# An antibody Fv at the surface of a HicB family protein

The starting design is an antibody Fv whose heavy chain (HC) and light chain (LC) share a site on a bacterial HicB family protein.

Target sequence: MTYKGYTGRVEFDDEAMTFHGEVIGIRDVVTFQGKTVNELEKAFHDSVDDYLDMCKSRGEEPEKPFSGSSW

Starting design: VH: EVQLLESGGGLEQPGGSLRLSCVVSGFTFSKYDMNWVRQAPGKGLEWVAIILYNGDDTYHADSVKGRFTISRDDSKNTLFLQMNNLRAEDTAVYYCTTDINNPDLAGLVFWGQGTLVTVSS VL: DIVMTQSPLSLPVSPGEPASISCRSTQSLPDGLPMLVDWYLQKPGQSPQLLIYLISKRASGVPDRFSGSGSGTYFTLKISRVEAEDFGVYYCVQSTEYPYTFGQGTKLEIK

Backbone model:
Amino acid sequence: MTYKGYTGRVEFDDEAMTFHGEVIGIRDVVTFQGKTVNELEKAFHDSVDDYLDMCKSRGEEPEKPFSGSSW
Amino acid sequence: EVQLLESGGGLEQPGGSLRLSCVVSGFTFSKYDMNWVRQAPGKGLEWVAIILYNGDDTYHADSVKGRFTISRDDSKNTLFLQMNNLRAEDTAVYYCTTDINNPDLAGLVFWGQGTLVTVSS
Amino acid sequence: DIVMTQSPLSLPVSPGEPASISCRSTQSLPDGLPMLVDWYLQKPGQSPQLLIYLISKRASGVPDRFSGSGSGTYFTLKISRVEAEDFGVYYCVQSTEYPYTFGQGTKLEIK
């Protein structure tokens, strides 16, 4: 899933009965979860927005996700 | 022992309103997401709405959106369904249920016995 | 909305025979996410009861003659040896995306 240029990798945890996600391609650990796809997408968007807000409040530039190889 | 007891069903005219209640006992109601599911006579099951345990997040089926409102009162262990602008198609037995996606209730889903709503002129 | 389609809609069997019921969704979830499918049995005059959750996990107290399998858009409930108490209507449901959607039901009935 993607939001504001960030990519979330998701898997299902059947013991917790929830989807777990992590924003990939950045050094900071940004995670999110939800029991359905609807809640998972909301949590993903909120986590990216919170990361961006935190960077802004600290006067730091947010990392841009690595887009793979370029020529 | 877990019990879910629906009430508030009955006969109503199209355009009318009913409020369904589901009183819950035997578990900590405030920790669990709750659903309404309905079954028209001789027909299959249809999911109607869910309310999450935080009380702020609800989702409704498109067939009832804008007409029905799910709510809860955790102090009374009670789930509600406010049904406005009723249509003949809303005629069904209405069940309250716990949500399947509750990790503390993994492999357990509780259903009430249902309450009948009949909408006819 | 994800549509769940069951087959067959009616399944006459004799006690002791195996039974197999399929459930197919019209679409897959985005990003290759798994579809979480549950199975219910509704006996005449009763509320539905959970048999299988998370595609293949048996609910508490469900005999091991019931098994679930599947992935992607195709899911199966199997009864290895039908017992008298198994007759009724079986429903699959996806519980991964709102609205939750049920199949039409499969009536398991005495041949």

Numbering is sequential along each chain, and residues without an HC or LC label belong to the target. LC L33, P34, L36, Y53 and L54 cover a hydrophobic patch formed by V10, F12, M17 and F19. HC D33 and D99 form salt bridges with K35, while LC T96 and Y98 hydrogen-bond to the start of the helix at V37–E39.

All structures and binding outcomes here are computed rather than measured. Each mutant is built on the running best and compared with it.

## The HC CDR3 and LC CDR1 loops

The first mutant carries HC N102G, replacing an asparagine that only grazes M17. Predicted affinity rises, and the mutant becomes the running best. The glycine lies lightly against A16 and M17, while LC L33 gains contact with E11 and LC T96 loses F19. Glycine's flexibility may help the loop settle.

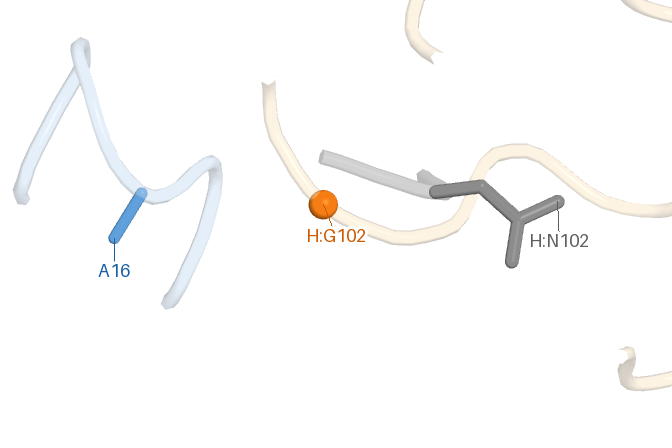
HC N102G beside target A16, with the old side chain in gray, the new one in orange and target residues in blue. In every panel, a dashed line is a polar contact in that particular model; some don't hold up in repeat predictions, and the text doesn't count them.

LC L33P alters a leucine resting on V10, E11 and F19. The mutant underperforms by a wide margin in silico, and no reliable binding mode emerges. Proline probably both shortens the reach across this patch and constrains the loop.

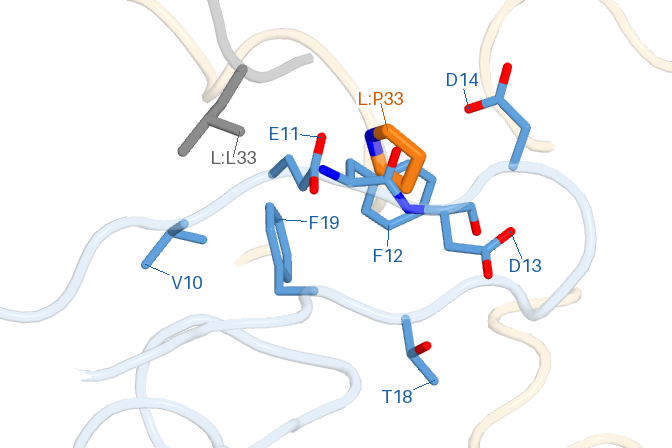
LC L33P overlaid on the earlier design's pose, near target V10, E11, F12 and F19.

HC N101I and HC P103K are made together, where the asparagine brushes K35 and the proline sits against E15. The modelled interaction gets weaker. The isoleucine meets M17 and K35, but the lysine hardly reaches E15, and LC L54 loses contact with D14. Removing the proline may loosen the loop, although the two effects cannot be separated.

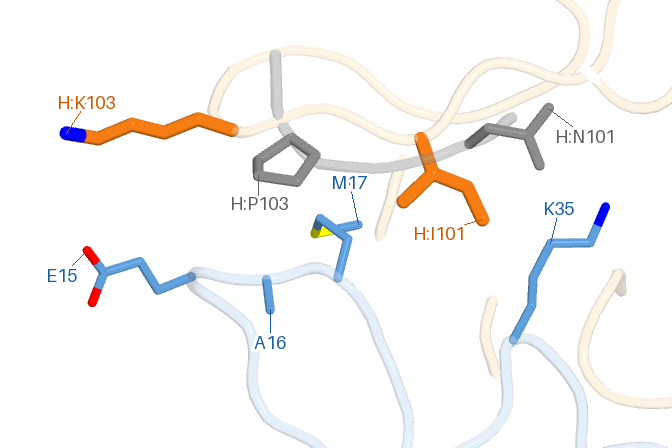
HC N101I and P103K with target E15, A16, M17 and K35.

## Around K35 and the start of the helix

HC D99Y replaces an aspartate that forms a salt bridge with K35. Predicted affinity falls sharply, and the complex cannot be modelled with confidence. Tyrosine likely costs the charge pairing and adds more bulk than the site accepts.

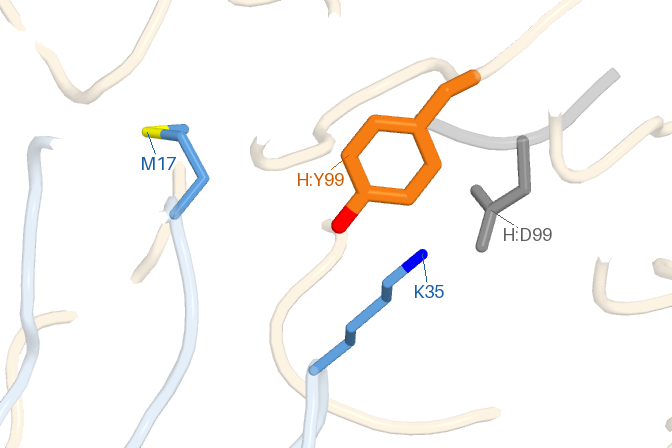
HC D99Y with target M17 and K35.

HC I50V trims an isoleucine in marginal contact with K35. Predicted affinity is essentially unchanged, so the running best stays. The valine makes no consistent contact with the target, suggesting that the original touch contributes little.

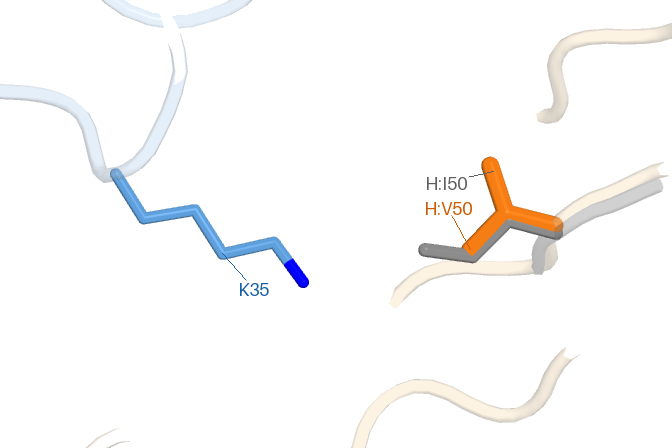
HC I50V near target K35.

The next mutant pairs HC P103L with LC Y98N. The proline contacts E15, while the tyrosine lies along T36, N38 and E39 and hydrogen-bonds to the latter two. The modelled interaction becomes much weaker, with no dependable pose. Losing the aromatic ring is a plausible cause, but the proline change may also contribute.

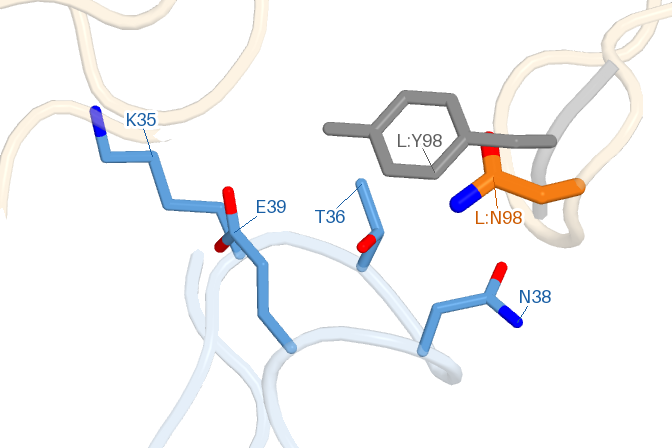
LC Y98N with target K35, T36, N38 and E39.

HC D99N and LC Y98W alter, respectively, the aspartate paired with K35 and that same tyrosine. Predicted affinity decreases. The asparagine has no stable target contact. The tryptophan keeps T36, E39 and the backbone hydrogen bond to N38, but loses the hydrogen bond to E39. Either lost polar interaction could account for the decline.

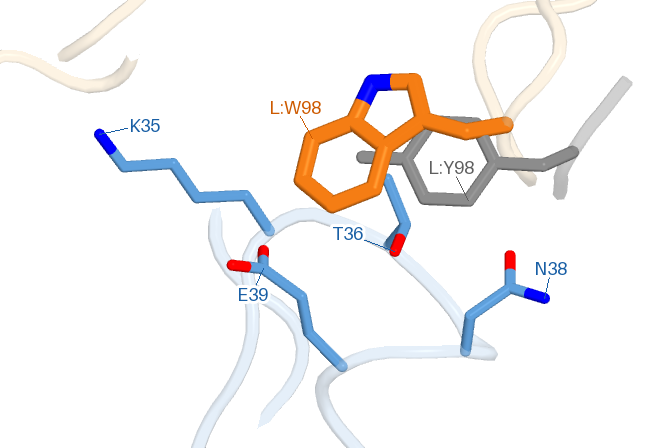
LC Y98W alongside target K35, T36, N38 and E39.

LC Y98R changes the tyrosine alone, at its position against T36, N38 and E39. This mutant heavily underperforms in silico and yields no trustworthy pose. Arginine could in principle pair with E39, but it lacks the ring's rigid packing surface and may be repelled by K35.

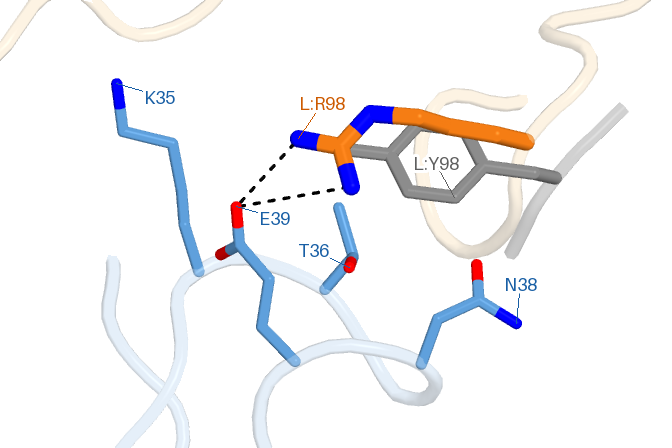
LC Y98R among target K35, T36, N38 and E39.

HC I50D puts an acid in place of the isoleucine that skims K35. Predicted affinity falls, even though the aspartate forms a salt bridge with that lysine. With HC D33 and D99 already serving K35, another carboxylate may cost more in desolvation and mutual repulsion than it returns.

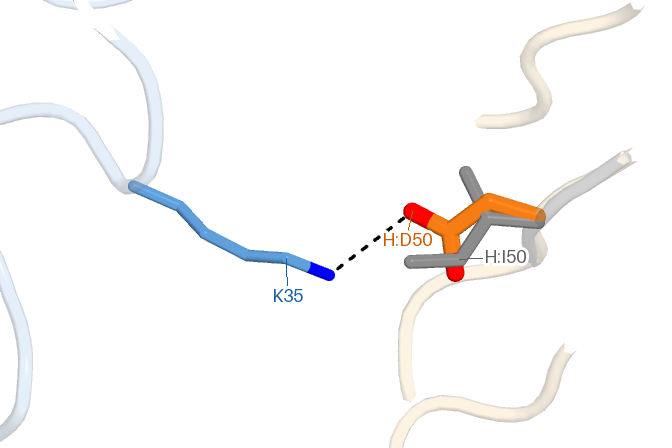
HC I50D near target K35, with the old binder superimposed on the new pose.

HC D57F and HC N101K replace residues that lightly touch K42 and K35, respectively. The modelled interaction weakens greatly, leaving no credible pose. The pair removes a negative charge near one target lysine and adds a positive charge near another, so electrostatics may be responsible, though neither change is tested alone.

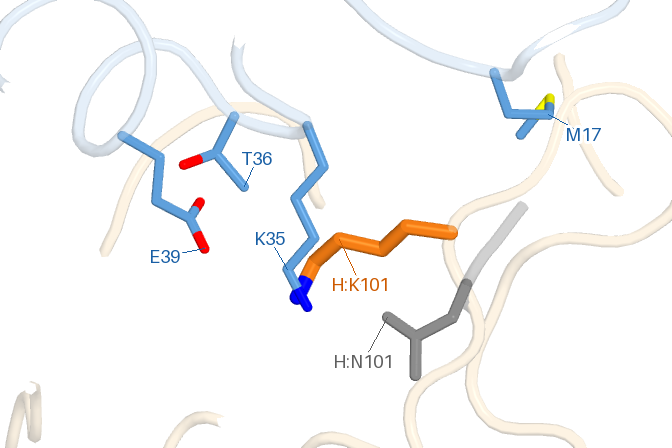
HC N101K overlaid on the earlier design's pose, with target M17, K35, T36 and E39.

## The CDR3 loops and HC CDR2

LC S95L enlarges a serine that makes only glancing contact with T36. The mutant outperforms the running best in silico and takes its place, retaining HC N102G. The leucine's contact with T36 is just as faint, but HC A106 now rests on M17. Direct contacts do not explain the gain, which may come from firmer packing within the antibody.

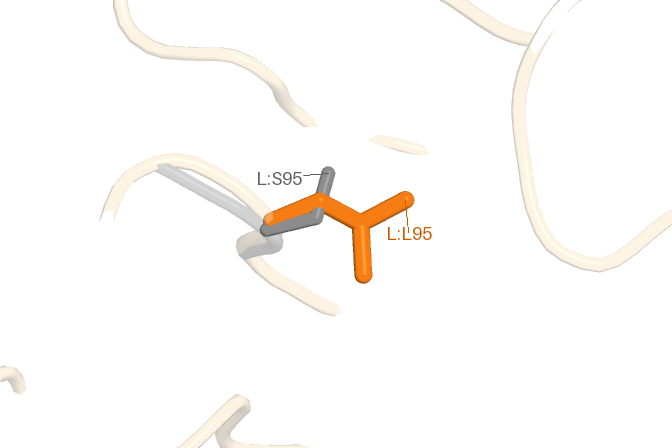
LC S95L, with no target residue close enough to be drawn.

HC N101P replaces an asparagine that, in the new running best, lies against K35 and hydrogen-bonds to the M17 backbone. Predicted affinity holds about level, and the change is not kept. The proline only brushes A16 and M17. Either the asparagine's contacts matter little, or a stiffer loop offsets their loss.

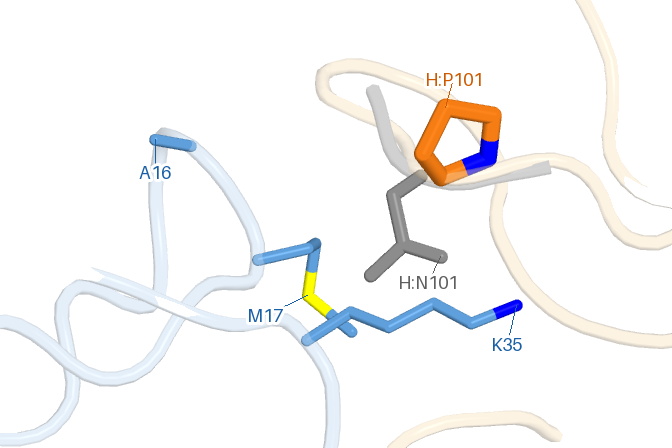
HC N101P with target A16, M17 and K35.

HC Y59W and LC E97Y come together, where the tyrosine contacts N38 and the glutamate skirts T36, V37 and N38. Predicted affinity increases, and both changes join the running best. The tryptophan spans N38 and E39, and the new tyrosine settles on V37. HC D57 also gains a salt bridge with K42, LC Y98 hydrogen-bonds to K35, and LC T96 regains F19. Broader aromatic coverage may seat the helix better, but the benefit cannot be assigned to either change alone.

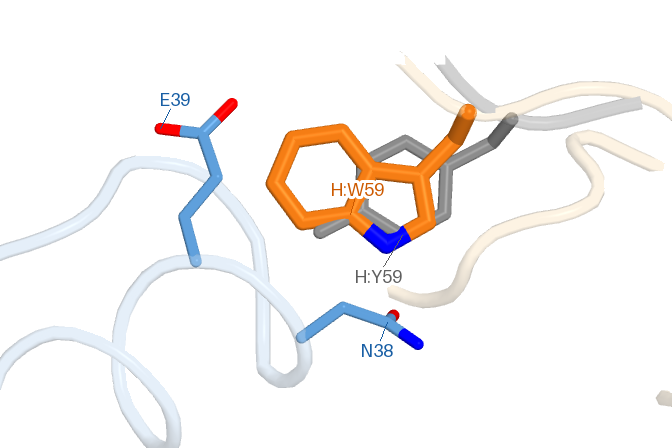
HC Y59W against target N38 and E39.

## The CDR1 loops

HC D33R reverses the charge of an aspartate that forms a salt bridge with K35 but also lies near the acidic E39. Predicted affinity falls steeply. The arginine pairs with E39, yet places its positive charge beside K35. Despite some new HC CDR3 contacts, HC W59 loses N38 and LC K57 loses its salt bridge with D14. Complementing K35 appears to matter more here than complementing E39.

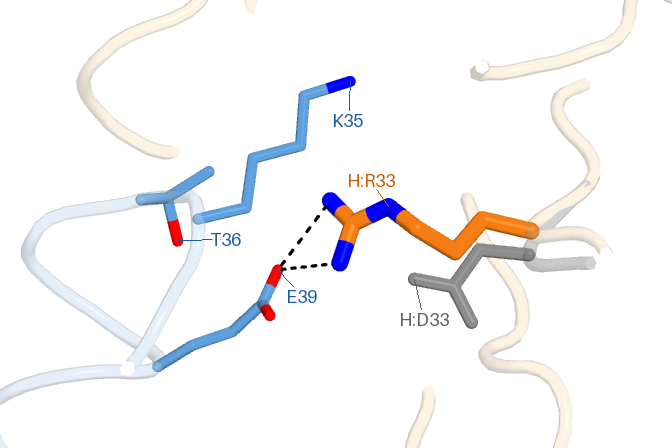
HC D33R with target K35, T36 and E39.

LC L36E introduces a charge at a leucine nestled against F12 and F19. The modelled interaction gets weaker. The glutamate leaves both rings and only grazes M17. HC N101 gains contacts, but the salt bridge between HC D99 and K35 disappears. A carboxylate is probably a poor partner for this nonpolar surface.

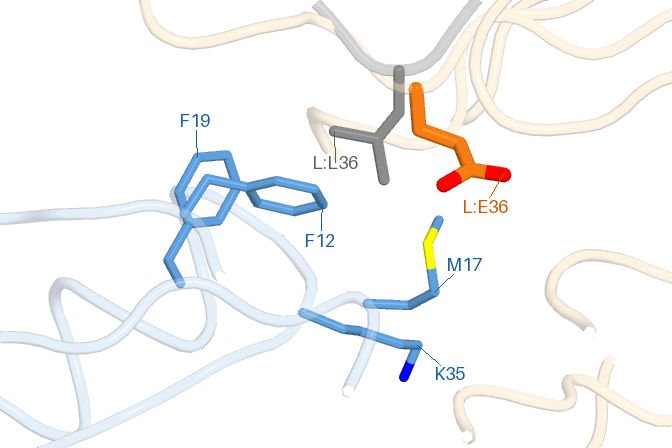
LC L36E with target F12, M17, F19 and K35.

## What the target asks of a binder

The best design overall carries HC N102G, HC Y59W, LC S95L and LC E97Y. Its interface is modelled with confidence, and its predicted affinity is far higher than that of the starting design.

Final design: VH: EVQLLESGGGLEQPGGSLRLSCVVSGFTFSKYDMNWVRQAPGKGLEWVAIILYNGDDTWHADSVKGRFTISRDDSKNTLFLQMNNLRAEDTAVYYCTTDINGPDLAGLVFWGQGTLVTVSS VL: DIVMTQSPLSLPVSPGEPASISCRSTQSLPDGLPMLVDWYLQKPGQSPQLLIYLISKRASGVPDRFSGSGSGTYFTLKISRVEAEDFGVYYCVQLTYYPYTFGQGTKLEIK

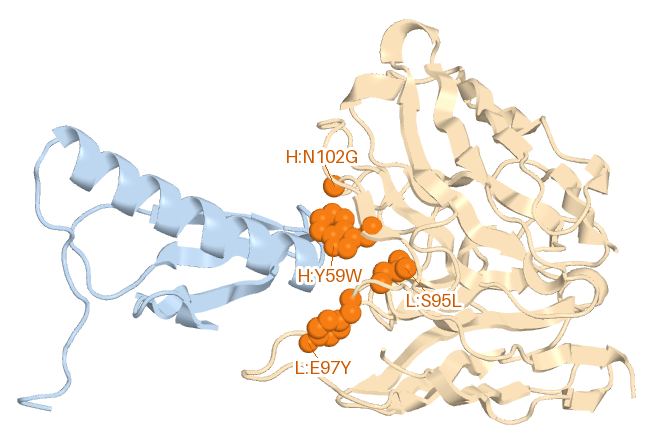
The final complex, with the target in pale blue, the binder in pale orange and side chains that differ from the start as orange spheres.

The predictions favor nonpolar cover over V10, F12, M17 and F19, particularly the leucines at LC 33 and 36. They favor aspartates at HC 33 and 99 for K35, and tyrosine at LC 98 for both packing and hydrogen bonding at the start of the helix. Tryptophan at HC 59 and tyrosine at LC 97 are favored as a pair. Glycine at HC 102 and leucine at LC 95 appear to help indirectly, while salt bridges from HC D57 to K42 and LC K57 to D14 complete the modelled interface.

The same predictions argue against positive charge near K35, an extra acid at HC 50, proline at LC 33 and an acid against the phenylalanines. A new salt bridge is not enough in itself, since the models favor charges that suit their whole neighborhood.